The target is a DUF4371 domain-containing protein from Pancrustacea, possibly a single domain of it: MSSDIESFLCNYLQTTHFSIQLDESTLPDNAALLLAYVRFVMNQEIYEELLFARTLITDTKGESIFHVLKDYFIEKAIPLSNIISVATDGAPAMVGRYRGFISYLKQNVSGVLAIHCVIHRQHLVAKNLSSV

The starting binder is a nanobody: QVQLVESGGGLVQAGGSLRLSCAASGFTFSVAIWAWYRQAPGKEREWVAAIITGNDETKYADSVKGRFTISRDNAKNTVYLQMNSLKPEDTAVYYCYVLRTGKYWGQGTQVTVSA

In silico complex, binder last:
């Protein structure tokens, strides 16, 4: 029986620095879905994994997106300070100067780098923990 | 690489039940969005149900709420669709779909509900 990949990943992320990418998607029932991908180094190799997928219950504003991320990190005991960079799309909910997700993240993580995701993840060859 | 194999389809009378399975190979169990879609002859493929395996949150199309249940087996890379109170309108090819770092489709399993 294989081990729980999510638990292994979260335990590792508690002790290392990593980058995140946030995507917002719409489920077929029109519910908004937040997807969080992590990119990290383990055994001198770059890995990418879907860390969580959570519905956005209240709204899709930047503060609500930040609280979904923060709640997940608290739940899994991962320090927000372990995030070294974040990639998002350029939507106002993400990049808005005062109420965007990135604004809230920077208030909580000193020195975090924020970038627009202009090109998807096809730039780098990365392994998945879940690939067998 | 990643393969999805559906099973459990067949012929059943209206009012009956079937349980579909979707087993994944080529990846270990992880956070993913699993969904079932179906396509009746001459119609567009339509969404039926979804489960997010990180927190086991489930969603259903209105046409199947209360009759179908999506679930997973924690010990396996397998998701199920329990279909109860089947109607002739449920006749379709049922497809498994997985979203992770990629998008994956199964080849489908036929469900036929006779009057």
């Amino acid at each position: 029986m294989s081990s729980d990949i999510e638990s292994f990943l979260c335990n590792y992320l508690q002790t290392t620095h990593f980058s995140i990418q946030l995507d917002e998607s719409t489920l077929p029932d029109n519910a908004a879905l937040l997807l969080a991908y992590v990119r990290f180094v383990m055994n001198q190799e770059i890995y990418e994994e879907l860390l969580f997928a959570r519905t956005l219950i209240t709204d899709t504003k930047g503060e609500s997106i930040f609280h979904v991320l923060k709640d997940y990190f608290i739940e899994k005991a991962i320090p927000l300070s372990n995030i070294i960079s974040v990639a998002t799309d350029g939507a106002p909910a993400m990049v808005g100067r005062y109420r965007g997700f990135i604004s809230y993240l920077k208030q909580n993580v000193s020195g975090v780098l924020a970038i627009h995701c202009v090109i998807h993840r096809q730039h780098l060859v990365a392994k998945n923990l879940s690939s067998v | 690489q990643v393969q999805l194999v559906e099973s459990g389809g067949g012929l059943v009378q209206a009012g009956g039940s079937l349980r579909l399975s979707c087993a994944a190979s080529g990846f270990t169990f992880s956070v993913a969005i699993w969904a079932w879609y179906r396509q009746a002859p001459g119609k567009e493929r339509e969404w039926v149900a979804a489960i997010i395996t990180g927190n086991d949150e489930t969603k259903y199309a209105d046409s199947v709420k209360g009759r179908f249940t999506i679930s997973r087996d924690n010990a396996k890379n397998t998701v199920y669709l329990q279909m109860n109170s089947l109607k002739p309108e449920d006749t379709a090819v049922y497809y498994c779909y997985v979203l992770r770092t990629g998008k994956y489709w199964g080849q489908g399993t036929q469900v036929t509900v006779s009057a």

The site centres on target strands carrying Leu27, Leu33, Tyr37 and Glu48 to Thr55, flanked by a helix with Ile5 and Glu6 and a loop with Pro28 and Asp29. The nanobody meets it with its three binding loops, CDR1 to CDR3, and framework Trp47. Numbering is sequential along each chain, not by an antibody scheme. All structures and binding effects here are model predictions, and experiments might show otherwise.

Q: Binder Ile33, in CDR1, packs against target Leu33 and Ala53. What happens with alanine in its place?

A: Predicted binding is greatly reduced, and the model cannot place the binder reliably. A methyl group is probably too small to cover this hydrophobic patch.

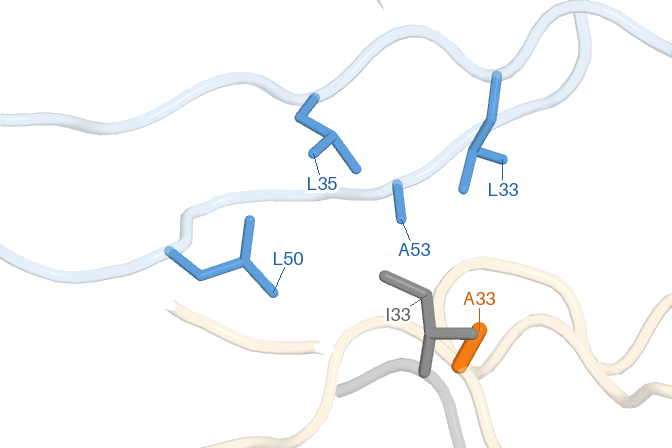
Alanine in place of Ile33 near target Leu33, Leu35, Leu50 and Ala53, with the old side chain gray, the new one orange and target residues blue. In every panel, a dashed line is a polar contact in that particular model; the description keeps to bonds found in a majority of the models.

Q: In CDR1, Gly26 has no steady target contact, while Thr28 rests on target Ile5. What about leucine in place of Gly26 and alanine in place of Thr28?

A: Predicted binding is essentially unchanged, so the starting design stays. Leu26 finds no partner and Ala28 only grazes Ile5, suggesting that threonine's packing is dispensable.

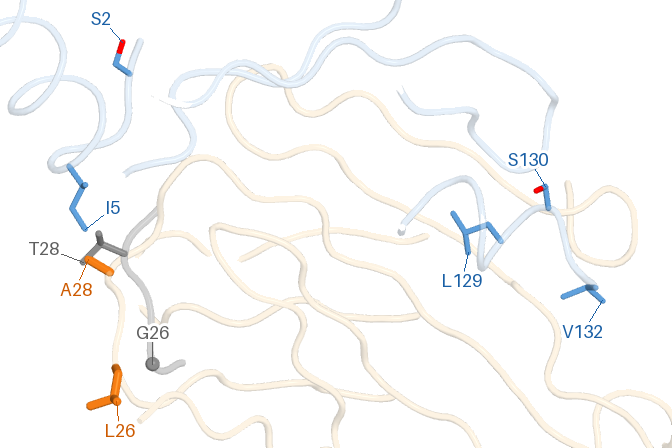
Leucine at 26 and alanine at 28, with target Ser2, Ile5 and Ser130.

Q: How does isoleucine alone fare in place of Gly26, which has no lasting partner?

A: The change is predicted to be neutral and is not kept. Ile26 brushes target Ser130, while binder Thr28 loses its packing on target Ile5. Neither shift seems to matter much.

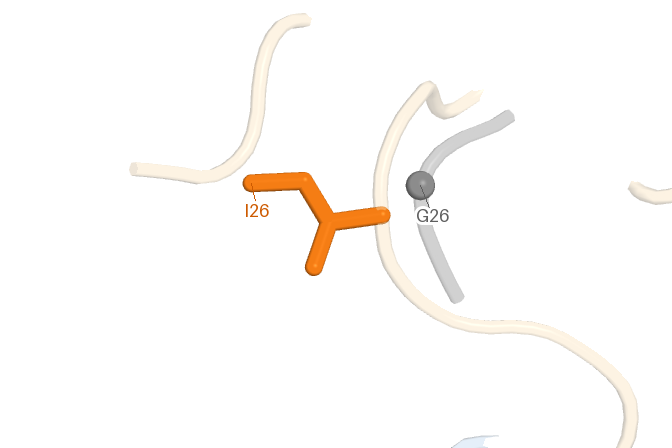
Isoleucine in place of Gly26, with no target residue close enough to draw.

Q: Ile52 in CDR2 packs on target Ala53. Arg100 in CDR3 makes a backbone hydrogen bond to target Tyr37 and a salt bridge with target Glu49. What follows from threonine in place of Ile52 and isoleucine in place of Arg100?

A: Predicted affinity falls sharply, and no dependable binding arrangement emerges. Losing hydrophobic bulk at 52 or the charge at 100 could be responsible, but this design cannot separate them.

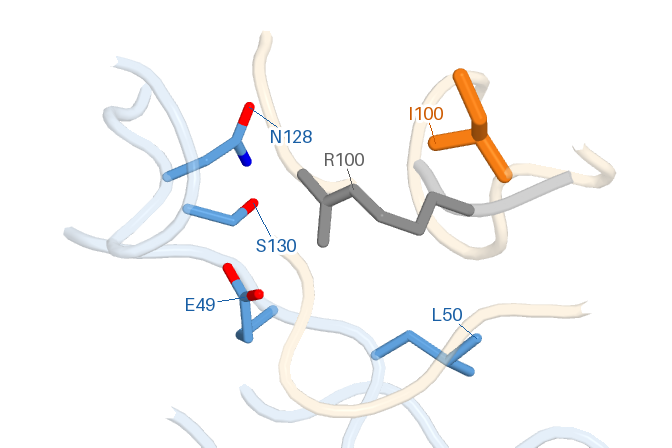
Isoleucine in place of Arg100, overlaid on the earlier design's pose near target Glu49 and Leu50.

Q: In CDR1, Phe27 makes no steady contact and Ser30 lies against target Ile5. What do tyrosine in place of Phe27 and threonine in place of Ser30 do?

A: The pair is predicted to diminish binding, and the binder's position becomes uncertain. Threonine's extra methyl might crowd the target helix, or tyrosine's hydroxyl might disturb the loop.

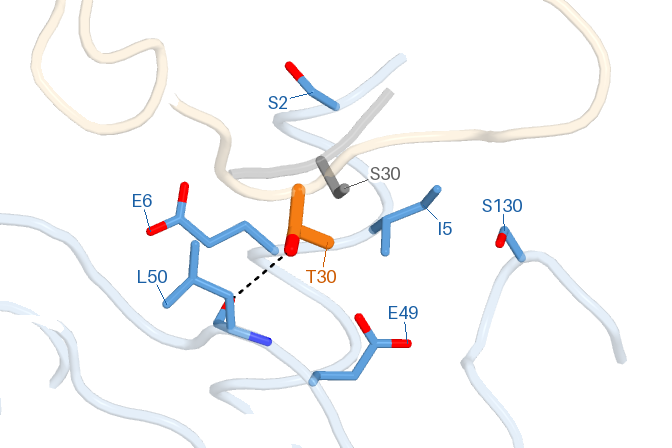
Threonine in place of Ser30, near target Ser2, Ile5 and Glu6.

Q: What if leucine takes the place of Thr28, which rests on target Ile5?

A: Predicted binding is improved, making this the best design so far. Leu28 only skims Ile5, so the contacts do not explain the gain.

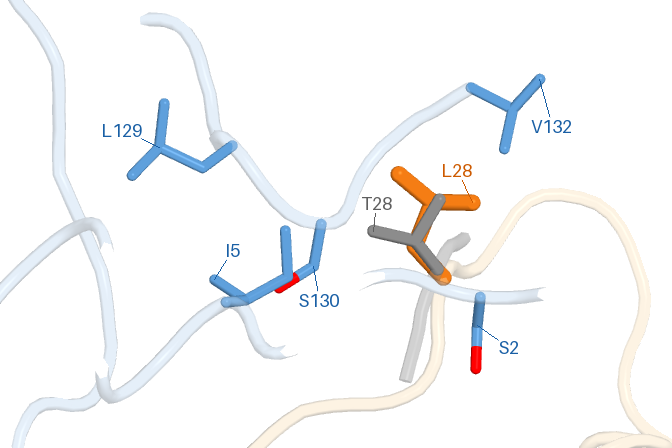
Leucine in place of Thr28, with target Ser2, Ile5 and Val132.

Q: With Leu28 carried forward, Gly26 still has no steady contact. How does tyrosine do in its place?

A: This design is inferior by the score. Tyr26 gains no lasting contact either. Since leucine and isoleucine were tolerated, the large ring may be the problem, rather than the loss of glycine.

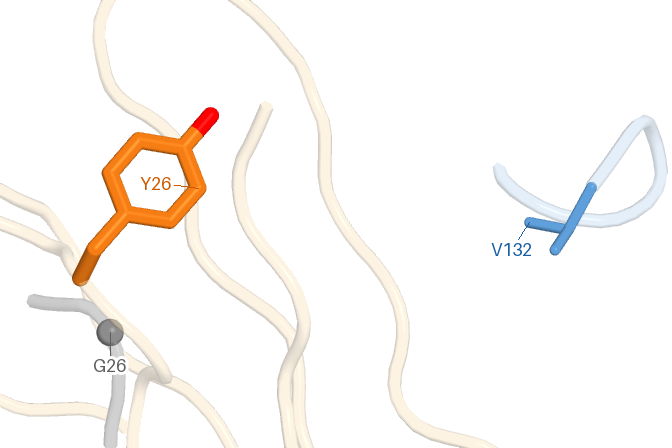
Tyrosine in place of Gly26, with target Val132.

Q: In CDR1, Phe29 lightly touches target Ser2 and Ile5, and Ala32 grazes target Leu50. What comes of tryptophan in place of Phe29 and isoleucine in place of Ala32?

A: Predicted affinity drops steeply, and the model settles on no trustworthy complex. Both side chains grow, so either may overfill the space or reshape the loop.

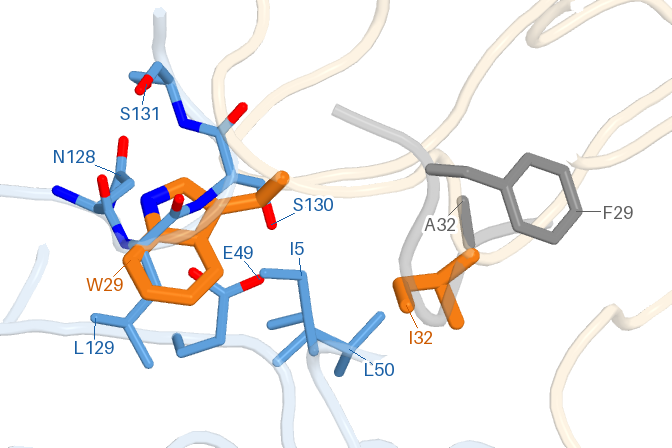
Tryptophan at 29 and isoleucine at 32, overlaid on the earlier design's pose near target Ile5, Glu49 and Leu50.

Q: Ser30 packs on target Ile5, and Ala32 just reaches target Leu50. What about glutamate in place of Ser30 and methionine in place of Ala32?

A: Together they are predicted to be strongly deleterious, leaving the docking in doubt. Glutamate brings negative charge toward a helix that already carries target Glu6, and methionine adds bulk. Every design enlarging 30 or 32 has lost ground, though always with a second change.

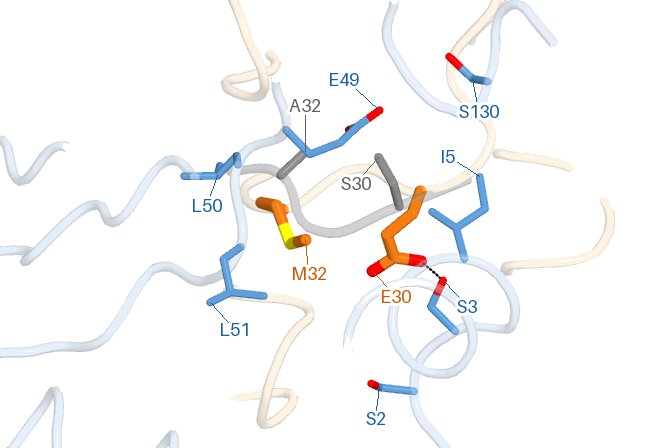
Glutamate at 30 and methionine at 32, near target Ser2, Ile5, Glu49 and Leu50.

Q: In the best design so far, Leu28 skims target Ile5 and Arg100 makes its backbone hydrogen bond to target Tyr37. What happens with threonine back in place of Leu28 and serine in place of Arg100?

A: Predicted binding is reduced. Ser100 keeps the hydrogen bond, which needs no particular side chain. Thr28 packs on Ile5 and makes a backbone hydrogen bond to target Ser130, while binder Phe27 picks up target Asn128 and Ser131. Despite these added contacts, undoing the leucine could account for the loss, so serine's share is unclear.

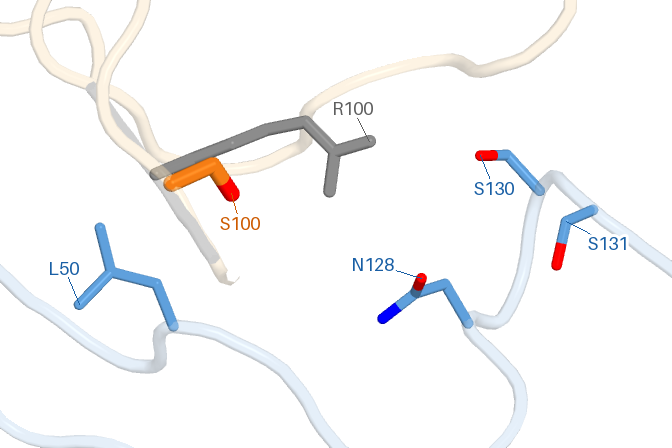
Serine in place of Arg100, with target Leu50, Asn128 and Ser130.

Q: Phe27 has no steady partner, and Leu28 lightly touches target Ile5. How do leucine in place of Phe27 and histidine in place of Leu28 compare?

A: Predicted affinity falls. Leu27 of the binder finds no contact and His28 packs on Ile5, but binder Val31 loses its contact with target Glu6. The loop may have shifted, and closer packing at 28 again brings no evident benefit.

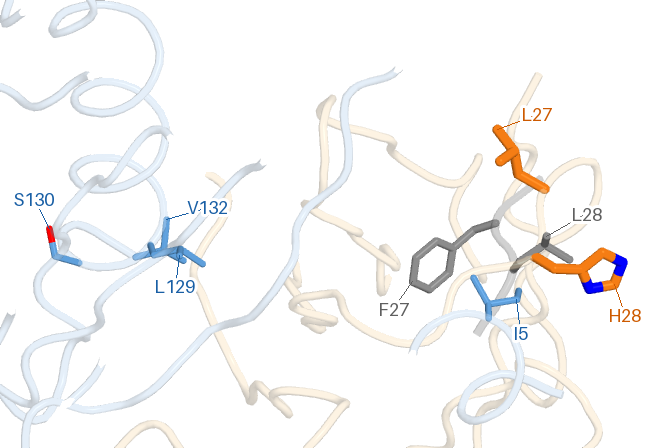
Leucine at 27 and histidine at 28, near target Ile5, Leu129 and Ser130.

Q: Gly54 in CDR2 grazes target Glu6, and Leu99 in CDR3 grazes target Leu35 and Leu50. What do aspartate in place of Gly54 and lysine in place of Leu99 bring?

A: They are predicted to boost binding, and both carry forward in the best design so far. Asp54 packs on target Phe52 and Arg54, forms a salt bridge with that arginine and hydrogen-bonds to the backbone of target Ala53. Lys99 only brushes target Leu35 and Tyr37. The aspartate's contacts plausibly outweigh its nearness to the like-charged Glu6 and binder Val31's lost contact with that residue, but neither change was tried alone.

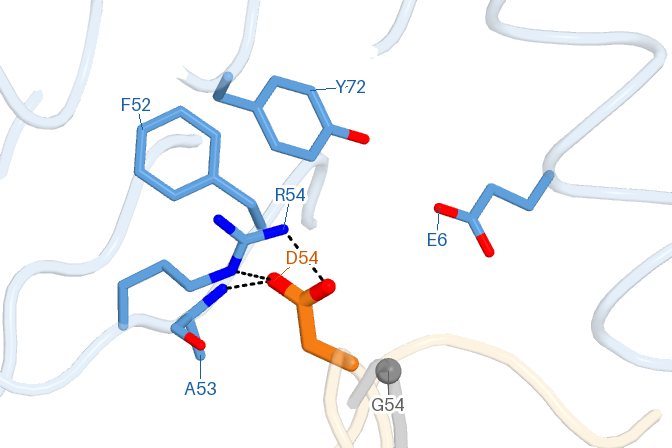
Aspartate in place of Gly54, among target Glu6, Phe52, Ala53 and Arg54.

Q: Phe27 still lacks a steady contact. What does tyrosine in its place do by itself?

A: Predicted binding stays about the same, and phenylalanine is retained. Tyr27 finds no partner either. This points toward Thr30 as the cause of the earlier paired loss, although the surrounding design has since changed.

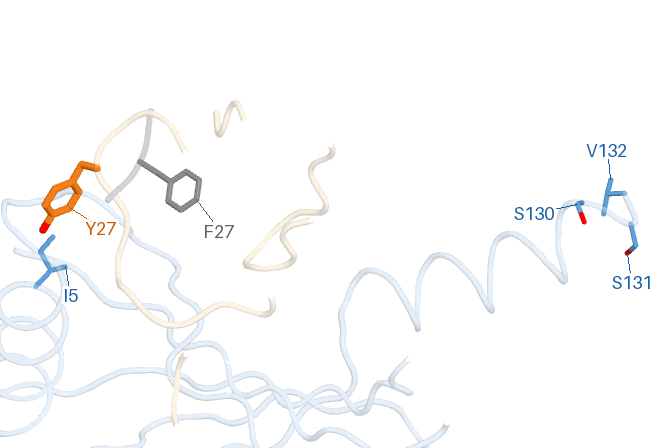
Tyrosine in place of Phe27, with target Ile5, Ser130 and Ser131.

Q: Binder Ile33 now packs on target Leu33. How does asparagine fare in its place?

A: The design is far inferior by the score, with no convincing placement on the target. Asparagine is nearer to isoleucine in size than alanine is, but polar. Together, the two results suggest that this position needs both bulk and hydrophobicity.

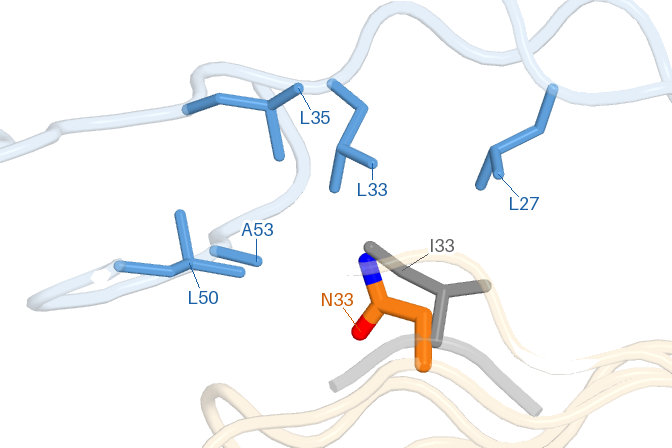
Asparagine in place of Ile33, overlaid on the earlier design's pose near target Leu27, Leu33, Leu35 and Ala53.

Q: Ala35, at the end of CDR1, makes no steady target contact. What happens with isoleucine in its place?

A: Predicted affinity rises greatly, and this becomes the best design so far. Ile35 packs on target Pro28, while binder Ile52 gains target Leu27 and binder Tyr97 gains target Val132. The larger nonpolar side chain probably fills a gap beside the proline ring and helps seat the rest of the interface.

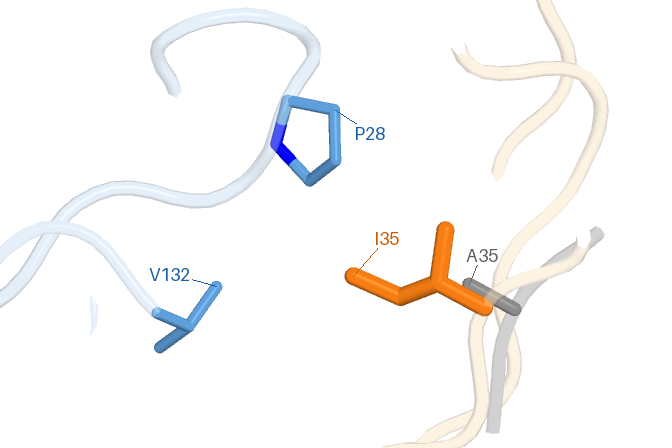
Isoleucine in place of Ala35, with target Pro28 and Val132.

Q: Val31 in CDR1 packs on target Glu6, Leu50 and Phe52, and Glu57 in CDR2 packs on and hydrogen-bonds to target Thr55. What about isoleucine in place of Val31 and alanine in place of Glu57?

A: The combination is predicted to be deleterious. Ile31 keeps valine's partners, whereas Ala57 loses hold of Thr55. The missing hydrogen bond is the likelier cause, though crowding at 31 cannot be excluded.

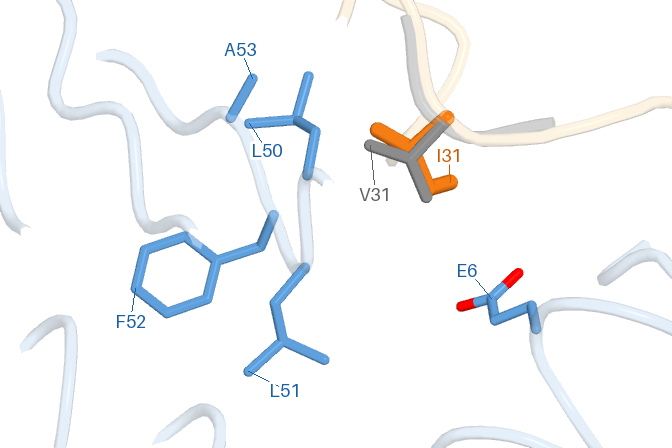
Isoleucine in place of Val31, near target Glu6, Leu50 and Phe52.

The best design overall carries Leu28, Ile35, Asp54 and Lys99. Its predicted binding is greatly improved over the start, and its interface is modelled with confidence: QVQLVESGGGLVQAGGSLRLSCAASGFLFSVAIWIWYRQAPGKEREWVAAIITDNDETKYADSVKGRFTISRDNAKNTVYLQMNSLKPEDTAVYYCYVKRTGKYWGQGTQVTVSA

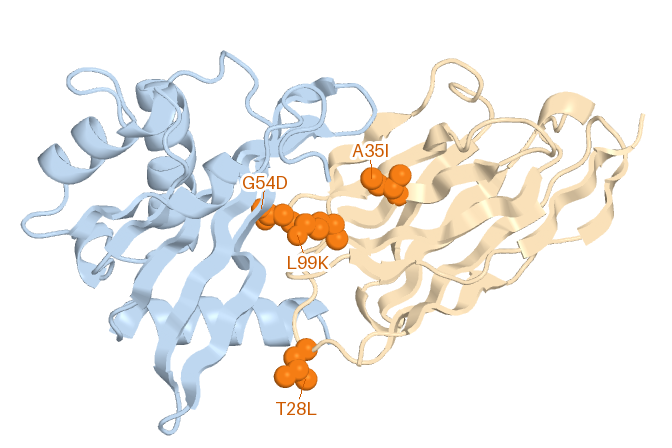
The final complex, with the target pale blue, the binder pale orange and side chains that differ from the start as orange spheres.

For this target, the predictions favor a hydrophobic centre. The clearest evidence is for binder Ile33 against target Leu33 and Ala53, and binder Ile35 against target Pro28. Around them, binder Trp47 also meets Pro28, Ile52 covers target Leu27 and Ala53, and Val31 covers target Leu50 and Phe52. Leucine is favored at binder position 28, for reasons the contacts leave open.

The rim appears to suit matched polar partners, though none was tested singly. Binder Asp54 pairs with target Arg54, Glu57 with target Thr55, Lys59 with target Asp29, and Arg100 with target Glu49. In the final model, binder Lys99 also hydrogen-bonds to target Tyr37, and Ser30 to target Glu6.

The predictions argue against a small or polar residue at binder position 33 and against tyrosine at 26, and the changes tried at 26 and 27 offer no gain. Paired changes suggest, less firmly, avoiding larger side chains at 29, 30 and 32, and keeping Ile52, Glu57 and Arg100.